# Substitutions in a nanobody against a Rhizobium response regulator receiver protein

A valine, third in a run of four, sits in the last helix of our target, a response regulator receiver protein from Rhizobium. What should a nanobody offer such a surface? Every structure and binding effect here comes from computation, not from experiment.

Target: MPPDLRILIVEDEFFIATDLAQTLRDEGYAVAGPVPSVGEALMLIDEGTVAAAVLDIHLNDEHSYPVADHLARLGIPFLFLTSYVEADLPERFKNRPLISKLANVQAVVVVLQAFLT

Starting nanobody: QVQLVESGGGLVQAGGSLRLSCAASGSISSLKLLGWYRQAPGKQRELVAAINNRDKIYYADSVKGRFTLSRDNAKNTVYLQMNSLKPEDTAVYYCNVYDRGNYWGQGTQVTVSS

This is the structural model for those sequences.
Amino acid sequence: MPPDLRILIVEDEFFIATDLAQTLRDEGYAVAGPVPSVGEALMLIDEGTVAAAVLDIHLNDEHSYPVADHLARLGIPFLFLTSYVEADLPERFKNRPLISKLANVQAVVVVLQAFLT
Amino acid sequence: QVQLVESGGGLVQAGGSLRLSCAASGSISSLKLLGWYRQAPGKQRELVAAINNRDKIYYADSVKGRFTLSRDNAKNTVYLQMNSLKPEDTAVYYCNVYDRGNYWGQGTQVTVSS
């Protein structure tokens, strides 16, 4: 699809964010970010070129839930990353895909392809 | 609303095989993502295998070459063929479907004895 539509990555751990971004670029996706914060993510979403997003649940000392709420309002699909056994997600997000950060990053690619077709 | 019913779990000796089935209450041909997760006691739930609506298949590194994911759209059923089973494959296996929401089965126990 259009090369200027982008996958947003919201992740504050540098090596995870960099590896994920490179993998998505290798698969032919354009990437927005990675960005480590809610504020930066919201700014990128408002630029209007985000087609789907990958959100770490925990970003330093805040949750990514405000980003997820904004994406939901815009109808932009997204998935969560987690570091541990099933996160205690708010009920409104329990229907979103959840992938362990320990999983092979190709799990993220399979889910993103489902979003974009 | 999609209802999912898993079957085919059980006790098997190492090196053996099982085929898990997941029967869906509605058509699976339009669903965006179909797959299987597993969770062993005290461990993180992990994605084992998934197929998307572009027929791209993911397998966890620990099961590649041993497990095969397939679907039968006419029967609205997803299968996981598990060969060369190892004790570390012991877990509850959950069928999962994503479209606009996630739908989960109740799980089926797989136990692999040494």
């Amino acid at each position: 699809m259009p090369p200027d539509l982008r996958i947003l990555i919201v992740e504050d751990e540098f090596f995870i964010a960099t590896d994920l971004a490179q993998t998505l670029r290798d698969e032919g996706y354009a990437v927005a970010g990675p960005v480590p914060s809610v504020g930066e993510a919201l700014m990128l979403i408002d630029e209007g070129t985000v087609a789907a997003a990958v959100l770490d649940i925990h970003l330093n000392d805040e949750h990514s839930y405000p980003v997820a709420d904004h994406l939901a309002r815009l109808g932009i699909p997204f998935l969560f990353l987690t570091s541990y056994v099933e996160a205690d997600l708010p009920e409104r997000f329990k229907n979103r895909p959840l992938i362990s950060k320990l999983a092979n990053v190709q799990a993220v690619v399979v889910v993103l392809q489902a979003f974009l077709t | 609303q999609v209802q999912l019913v898993e079957s085919g779990g059980g006790l098997v000796q190492a090196g053996g095989s099982l085929r898990l089935s997941c029967a869906a209450s509605g058509s699976i041909s339009s669903l965006k993502l179909l797959g299987w997760y597993r969770q062993a006691p005290g461990k993180q739930r992990e994605l084992v295998a998934a197929i998307n609506n572009r027929d791209k298949i993911y397998y966890a590194d620990s099961v590649k070459g041993r497990f095969t994911l397939s679907r039968d759209n006419a029967k609205n059923t997803v299968y996981l063929q598990m060969n060369s089973l190892k004790p570390e494959d012991t877990a509850v296996y959950y069928c999962n479907v994503y479209d606009r929401g996630n739908y989960w089965g109740q799980g089926t126990q797989v136990t692999v004895s040494s």

Numbering runs sequentially along each chain, not by an antibody scheme. Substitutions are always in the binder, whose starting version has no reliable modelled placement on the target.

## L to N at position 33

Problem. L33, in CDR1, has no dependable contacts. Does N leave predicted affinity intact?

Solution. No, predicted affinity drops. The mutant also lacks a reliable placement, so contacts cannot explain why. L stays.

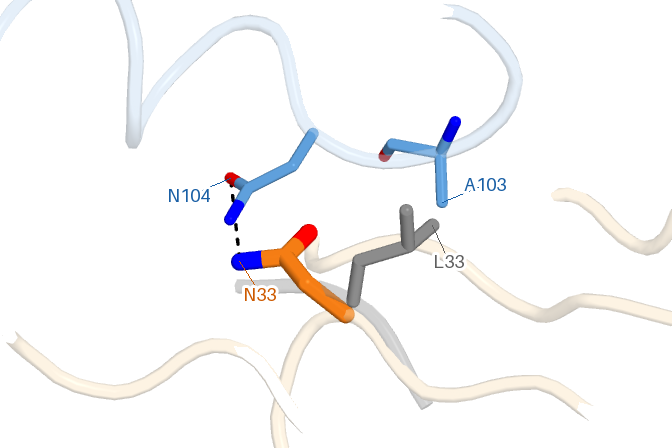
L to N at position 33 near target A103 and N104, with the old side chain gray, the new orange and target residues blue. Only one of the repeated predictions is pictured each time, with dashes for its possible hydrogen bonds; a bond that most other predictions lack is treated as absent in the text.

## R to L at position 54

Problem. R54, in CDR2, has no established partner either. Can you tell whether L improves predicted affinity?

Solution. Yes, it improves. A credible complex appears, with L54 against target T117. A compact nonpolar side chain may suit threonine's methyl group better than a long charged one. This mutant becomes the best design so far.

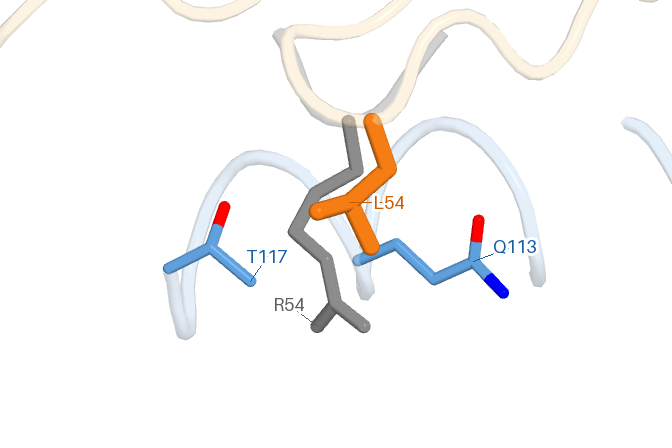
R to L at position 54, with target Q113 and T117.

## Y to F at position 98

Problem. Y98, in CDR3, rests against target F115. True or false: F would favor predicted binding.

Solution. False; it is predicted to disfavor binding, and the placement becomes uncertain. Only a hydroxyl is removed, so that group may matter, though no hydrogen bond to the target explains it. Y stays.

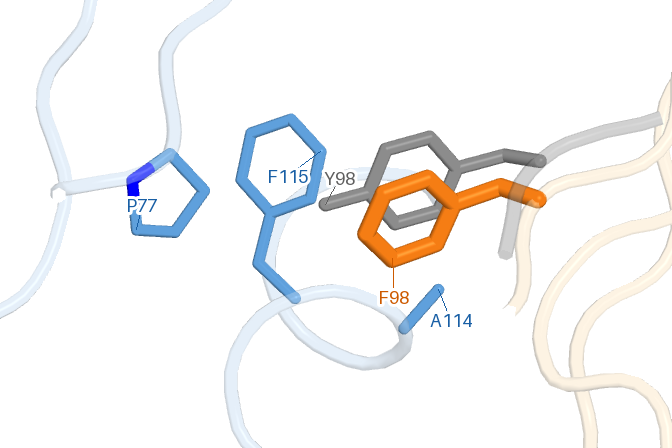
Y to F at position 98, with target P77, A114 and F115.

## N to R at position 102

Problem. N102, in CDR3, lies against target N95 and R96 and hydrogen-bonds to the backbone of both. Is the R mutant predicted to bind worse than the best design so far?

Solution. Yes, far worse, with no trustworthy complex. A long positive side chain plausibly fits badly beside target R96. N stays.

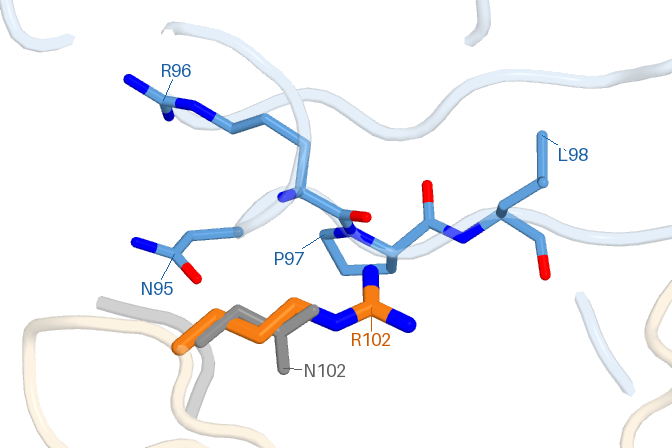
N to R at position 102, with target N95, R96, P97 and L98.

## K to R at position 56

Problem. K56, in CDR2, only grazes target V110 and Q113. With R here, would predicted binding suffer?

Solution. No, it would improve. R56 forms a salt bridge with target E27, hydrogen-bonds to Q106 and lies against V110, while binder L54 gains target Q113. Arginine's reach probably helps in this setting. R is carried forward.

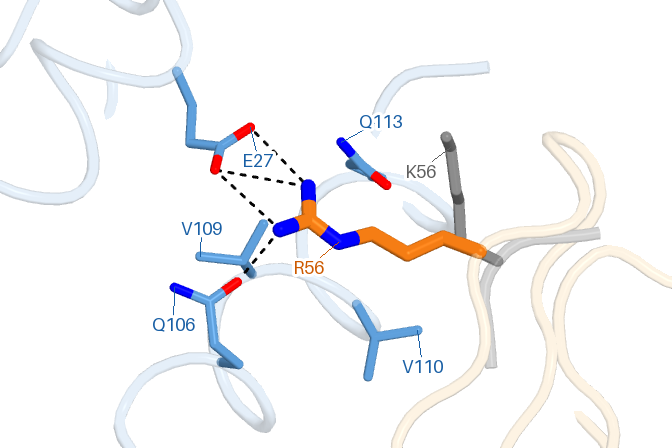
K to R at position 56, with target E27, Q106, V109, V110 and Q113.

## D to G at position 55 and G to E at position 101

Problem. Neither D55 in CDR2 nor G101 in CDR3 touches the target steadily. Do G and E, respectively, undermine predicted binding?

Solution. No, they improve it, and both are kept. Neither new residue makes steady contact, but binder N53 now meets target T117, and R56 packs against and hydrogen-bonds to target Q113. The effect looks indirect, perhaps through loop shape, and neither substitution can be credited alone.

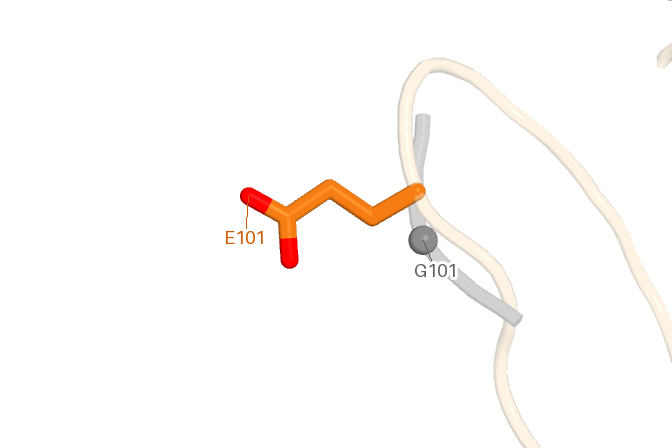
G to E at position 101, with no target residue close enough to draw.

## K to S at position 32 and L to Y at position 33

Problem. In CDR1, K32 touches target A114 and T117, hydrogen-bonding to the latter's backbone. L33 covers target V110, V111 and A114. Do S32 and Y33 leave predicted affinity intact?

Solution. No, it falls sharply, and no dependable complex forms. Serine may be too short, or tyrosine too bulky for the nonpolar patch. Both are dropped.

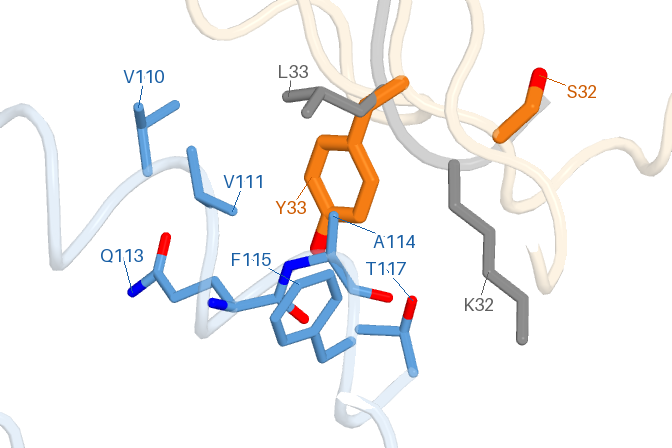
K to S at position 32 and L to Y at position 33, with target V110, V111, A114 and T117.

## R to W at position 56 and Y to R at position 58

Problem. R56 pairs with target E27, hydrogen-bonds to Q106 and Q113, and lies along V109 and V110. Y58, also in CDR2, covers target Q106, A107 and V110. Would you say W56 and R58 improve predicted affinity?

Solution. No, it drops steeply, and the placement is unreliable. The pair removes a charge facing E27 and a ring covering the helix; either loss could be responsible. Neither substitution is kept.

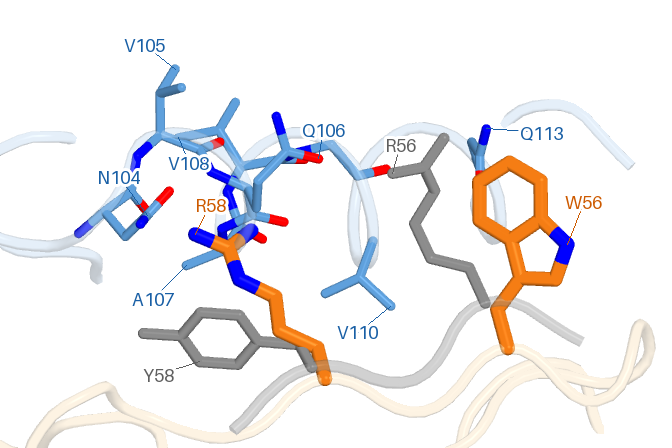
R to W at position 56 and Y to R at position 58, with target Q106, A107, V110 and Q113.

## Y to L at position 58

Problem. Y58 spans target Q106, A107 and V110. True or false: L alone would favor predicted binding.

Solution. False; it strongly disfavors predicted binding, leaving no convincing complex. Leucine is nonpolar but lacks tyrosine's flat face and hydroxyl, so hydrophobicity seems insufficient. Y stays.

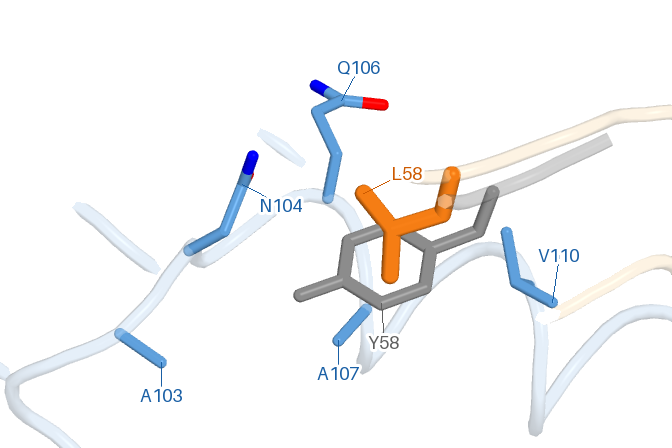
Y to L at position 58, with target Q106, A107 and V110.

## Y to I at position 58

Problem. Y58 still holds those helix contacts. Is the I mutant worse at binding in the model?

Solution. Yes, far worse, again without a settled placement. Isoleucine branches near the backbone and probably cannot cover the same surface. Y stays.

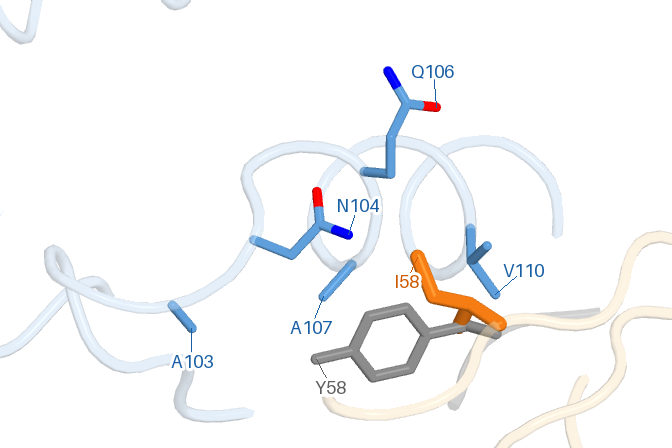
Y to I at position 58, with target Q106, A107 and V110.

## Y to W at position 98

Problem. Y98 now rests on target A114 and F115. With W here, would predicted binding suffer?

Solution. Yes, it would. W98 keeps target F115, adds P97 and hydrogen-bonds to the N95 backbone, but leaves A114. Elsewhere, binder Y37, Q44 and Y58 gain contacts, while L47 loses target A107, N53 loses T117 and R56 loses its hydrogen bond to Q113. The larger ring seems to shift the binder unfavorably. Y stays.

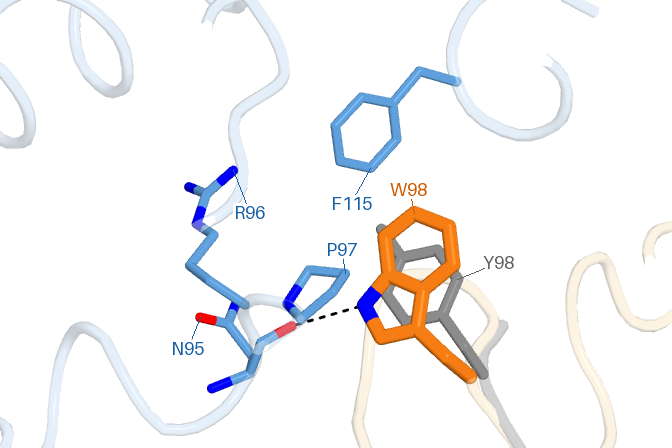
Y to W at position 98, with target N95, R96, P97 and F115.

## N to F at position 52

Problem. N52, in CDR2, nestles against target V110, hydrogen-bonding to its backbone and to Q113. Does F undermine the modelled binding?

Solution. Yes, severely, and no firm placement remains. A phenyl ring cannot make those hydrogen bonds and probably crowds the helix. N stays.

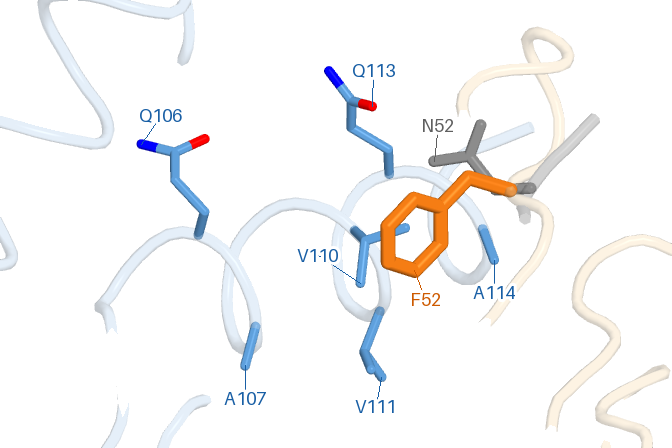
N to F at position 52, with target V110, Q113 and A114.

## N to D at position 102

Problem. By now N102 touches only target P97. Does D leave predicted affinity intact?

Solution. Better than intact: predicted affinity increases. D102 touches the same proline, so contacts do not explain the gain. Attraction toward nearby target R96 would fit both this result and arginine's poor showing, though no salt bridge appears. D is carried forward.

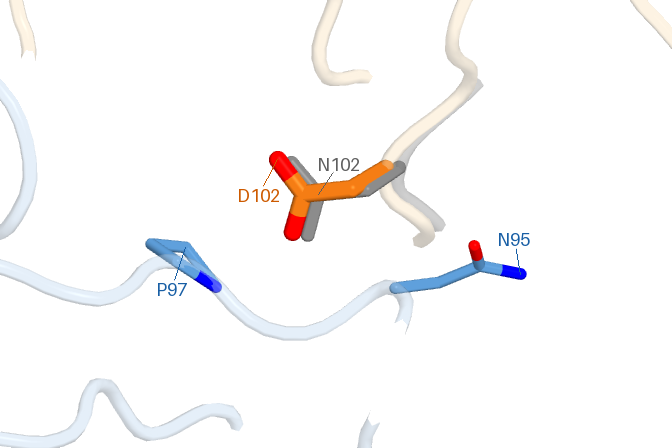
N to D at position 102, with target N95 and P97.

## R to L at position 56

Problem. R56 links target E27, Q106 and Q113 across V109 and V110. Can you tell whether L improves predicted affinity?

Solution. No, it drops greatly. L56 retains only target V110, while binder L33 and A50 lose that valine and N53 loses target T117. Without a long side chain ending in a charge, the wider interface apparently loosens. R stays.

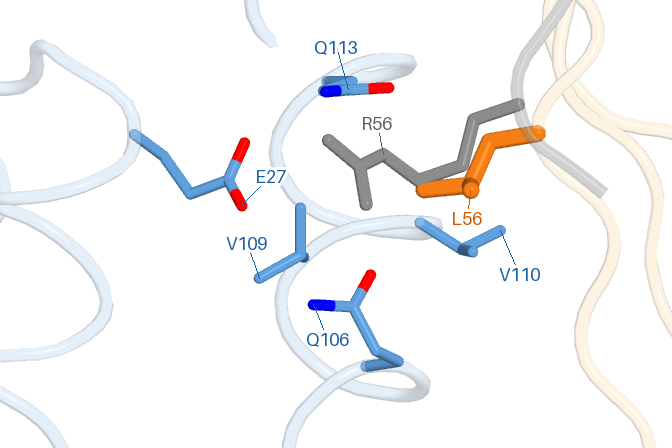
R to L at position 56, with target E27, Q106, V109, V110 and Q113.

## Y to W at position 58

Problem. Y58 lies over target Q106, A107 and V110. True or false: a larger aromatic residue, W, would favor predicted binding.

Solution. False; predicted binding is far weaker and the placement doubtful. Taken with L and I, this suggests a need for tyrosine's particular shape or its hydroxyl. Y stays.

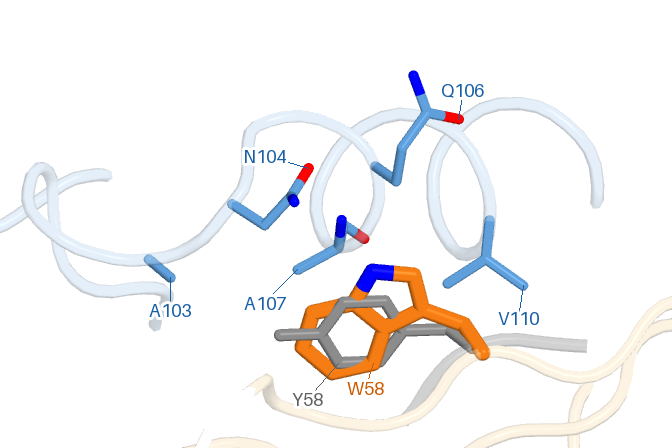
Y to W at position 58, with target Q106, A107 and V110.

## K to D at position 32 and A to T at position 50

Problem. K32 lies against target T117 and hydrogen-bonds to its backbone; A50, in CDR2, touches target V110. Is the mutant with D32 and T50 predicted to bind worse?

Solution. Yes, far worse, with no credible complex. Aspartate may be repelled by the carboxylate ending the target chain as modelled, or threonine may crowd V110. The causes cannot be separated, and both substitutions are dropped.

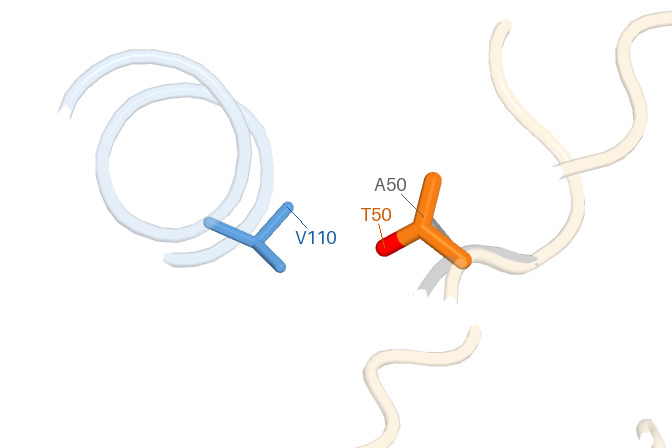
A to T at position 50, with target V110.

## A to M at position 50 and N to I at position 53

Problem. A50 touches target V110, and N53, also in CDR2, packs against and hydrogen-bonds to target T117. With M50 and I53, would predicted binding suffer?

Solution. Yes, badly. M50 spreads over target A107, V110 and V111, and I53 touches T117 without the hydrogen bond. Binder Q44 gains target V85, but K32 loses packing on T117, L47 loses A107 and R56 loses its bond to Q113. Methionine's bulk, the missing amide or both may be responsible. Neither is kept.

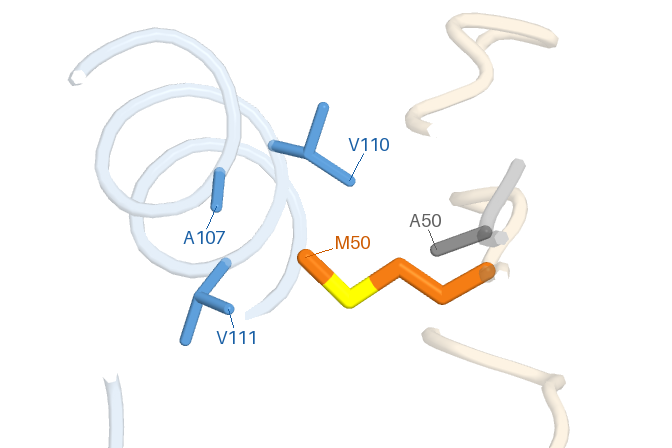
A to M at position 50, with target A107, V110 and V111.

## R to K at position 56

Problem. R56 retains its salt bridge to target E27 and hydrogen bonds to Q106 and Q113. Does returning to K undermine predicted binding?

Solution. No, it keeps pace. K56 hydrogen-bonds to target Q106 and lies along V109 and V110, without E27 or Q113; binder Q44 gains target S100. The salt bridge thus seems dispensable, and arginine's earlier advantage probably depended on the surrounding sequence. With no gain, R stays.

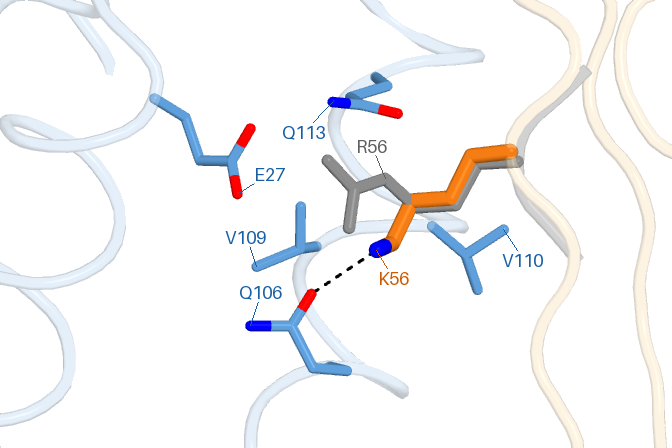
R to K at position 56, with target E27, Q106, V109, V110 and Q113.

## The best design

The best design overall carries R to L at position 54, D to G at 55, K to R at 56, G to E at 101 and N to D at 102. It is predicted to bind far better than the start, with a confidently modelled interface.

Final nanobody: QVQLVESGGGLVQAGGSLRLSCAASGSISSLKLLGWYRQAPGKQRELVAAINNLGRIYYADSVKGRFTLSRDNAKNTVYLQMNSLKPEDTAVYYCNVYDREDYWGQGTQVTVSS

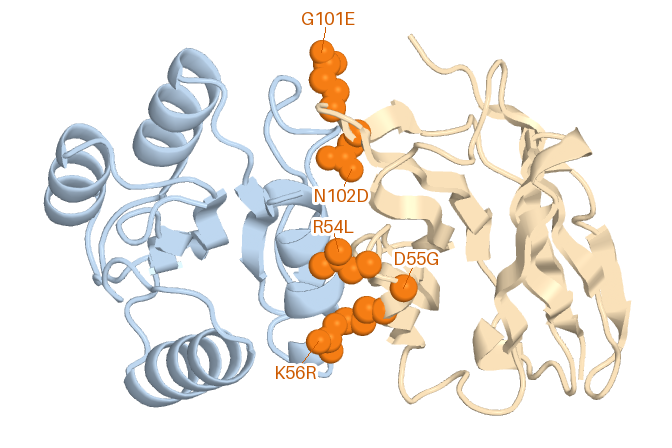
The whole complex, target pale blue and binder pale orange, with side chains that differ from the start as orange spheres.

## What this target wants

The predictions favor a close fit around the valine we began with, target V110, which meets binder L33, A50, N52, R56 and Y58. They favor tyrosine at 58, a small hydrogen-bonding side chain at 52, and a long positive one, R or K, at 56. Leucine at 33 and alanine at 50 also appear suitable, though the evidence there comes mostly from paired substitutions.

At the target's C-terminal end, they favor L54 beside Q113 and T117, and Y98 against A114 and F115. Binder K32 and N53 supply hydrogen bonds to T117, though neither is tested alone. Near target P97, position 102 does best with a short acidic side chain. G55 and E101 help as a pair without steady contact, and framework Q44, L47 and W104 complete the interface at target E86, A107 and N95, respectively.

The predictions argue against L at 56, F at 52, R at 102, and the tested replacements for tyrosine at 58 and 98. Be wary of added bulk along the helix: a larger residue can gain contacts of its own while its neighbors lose theirs.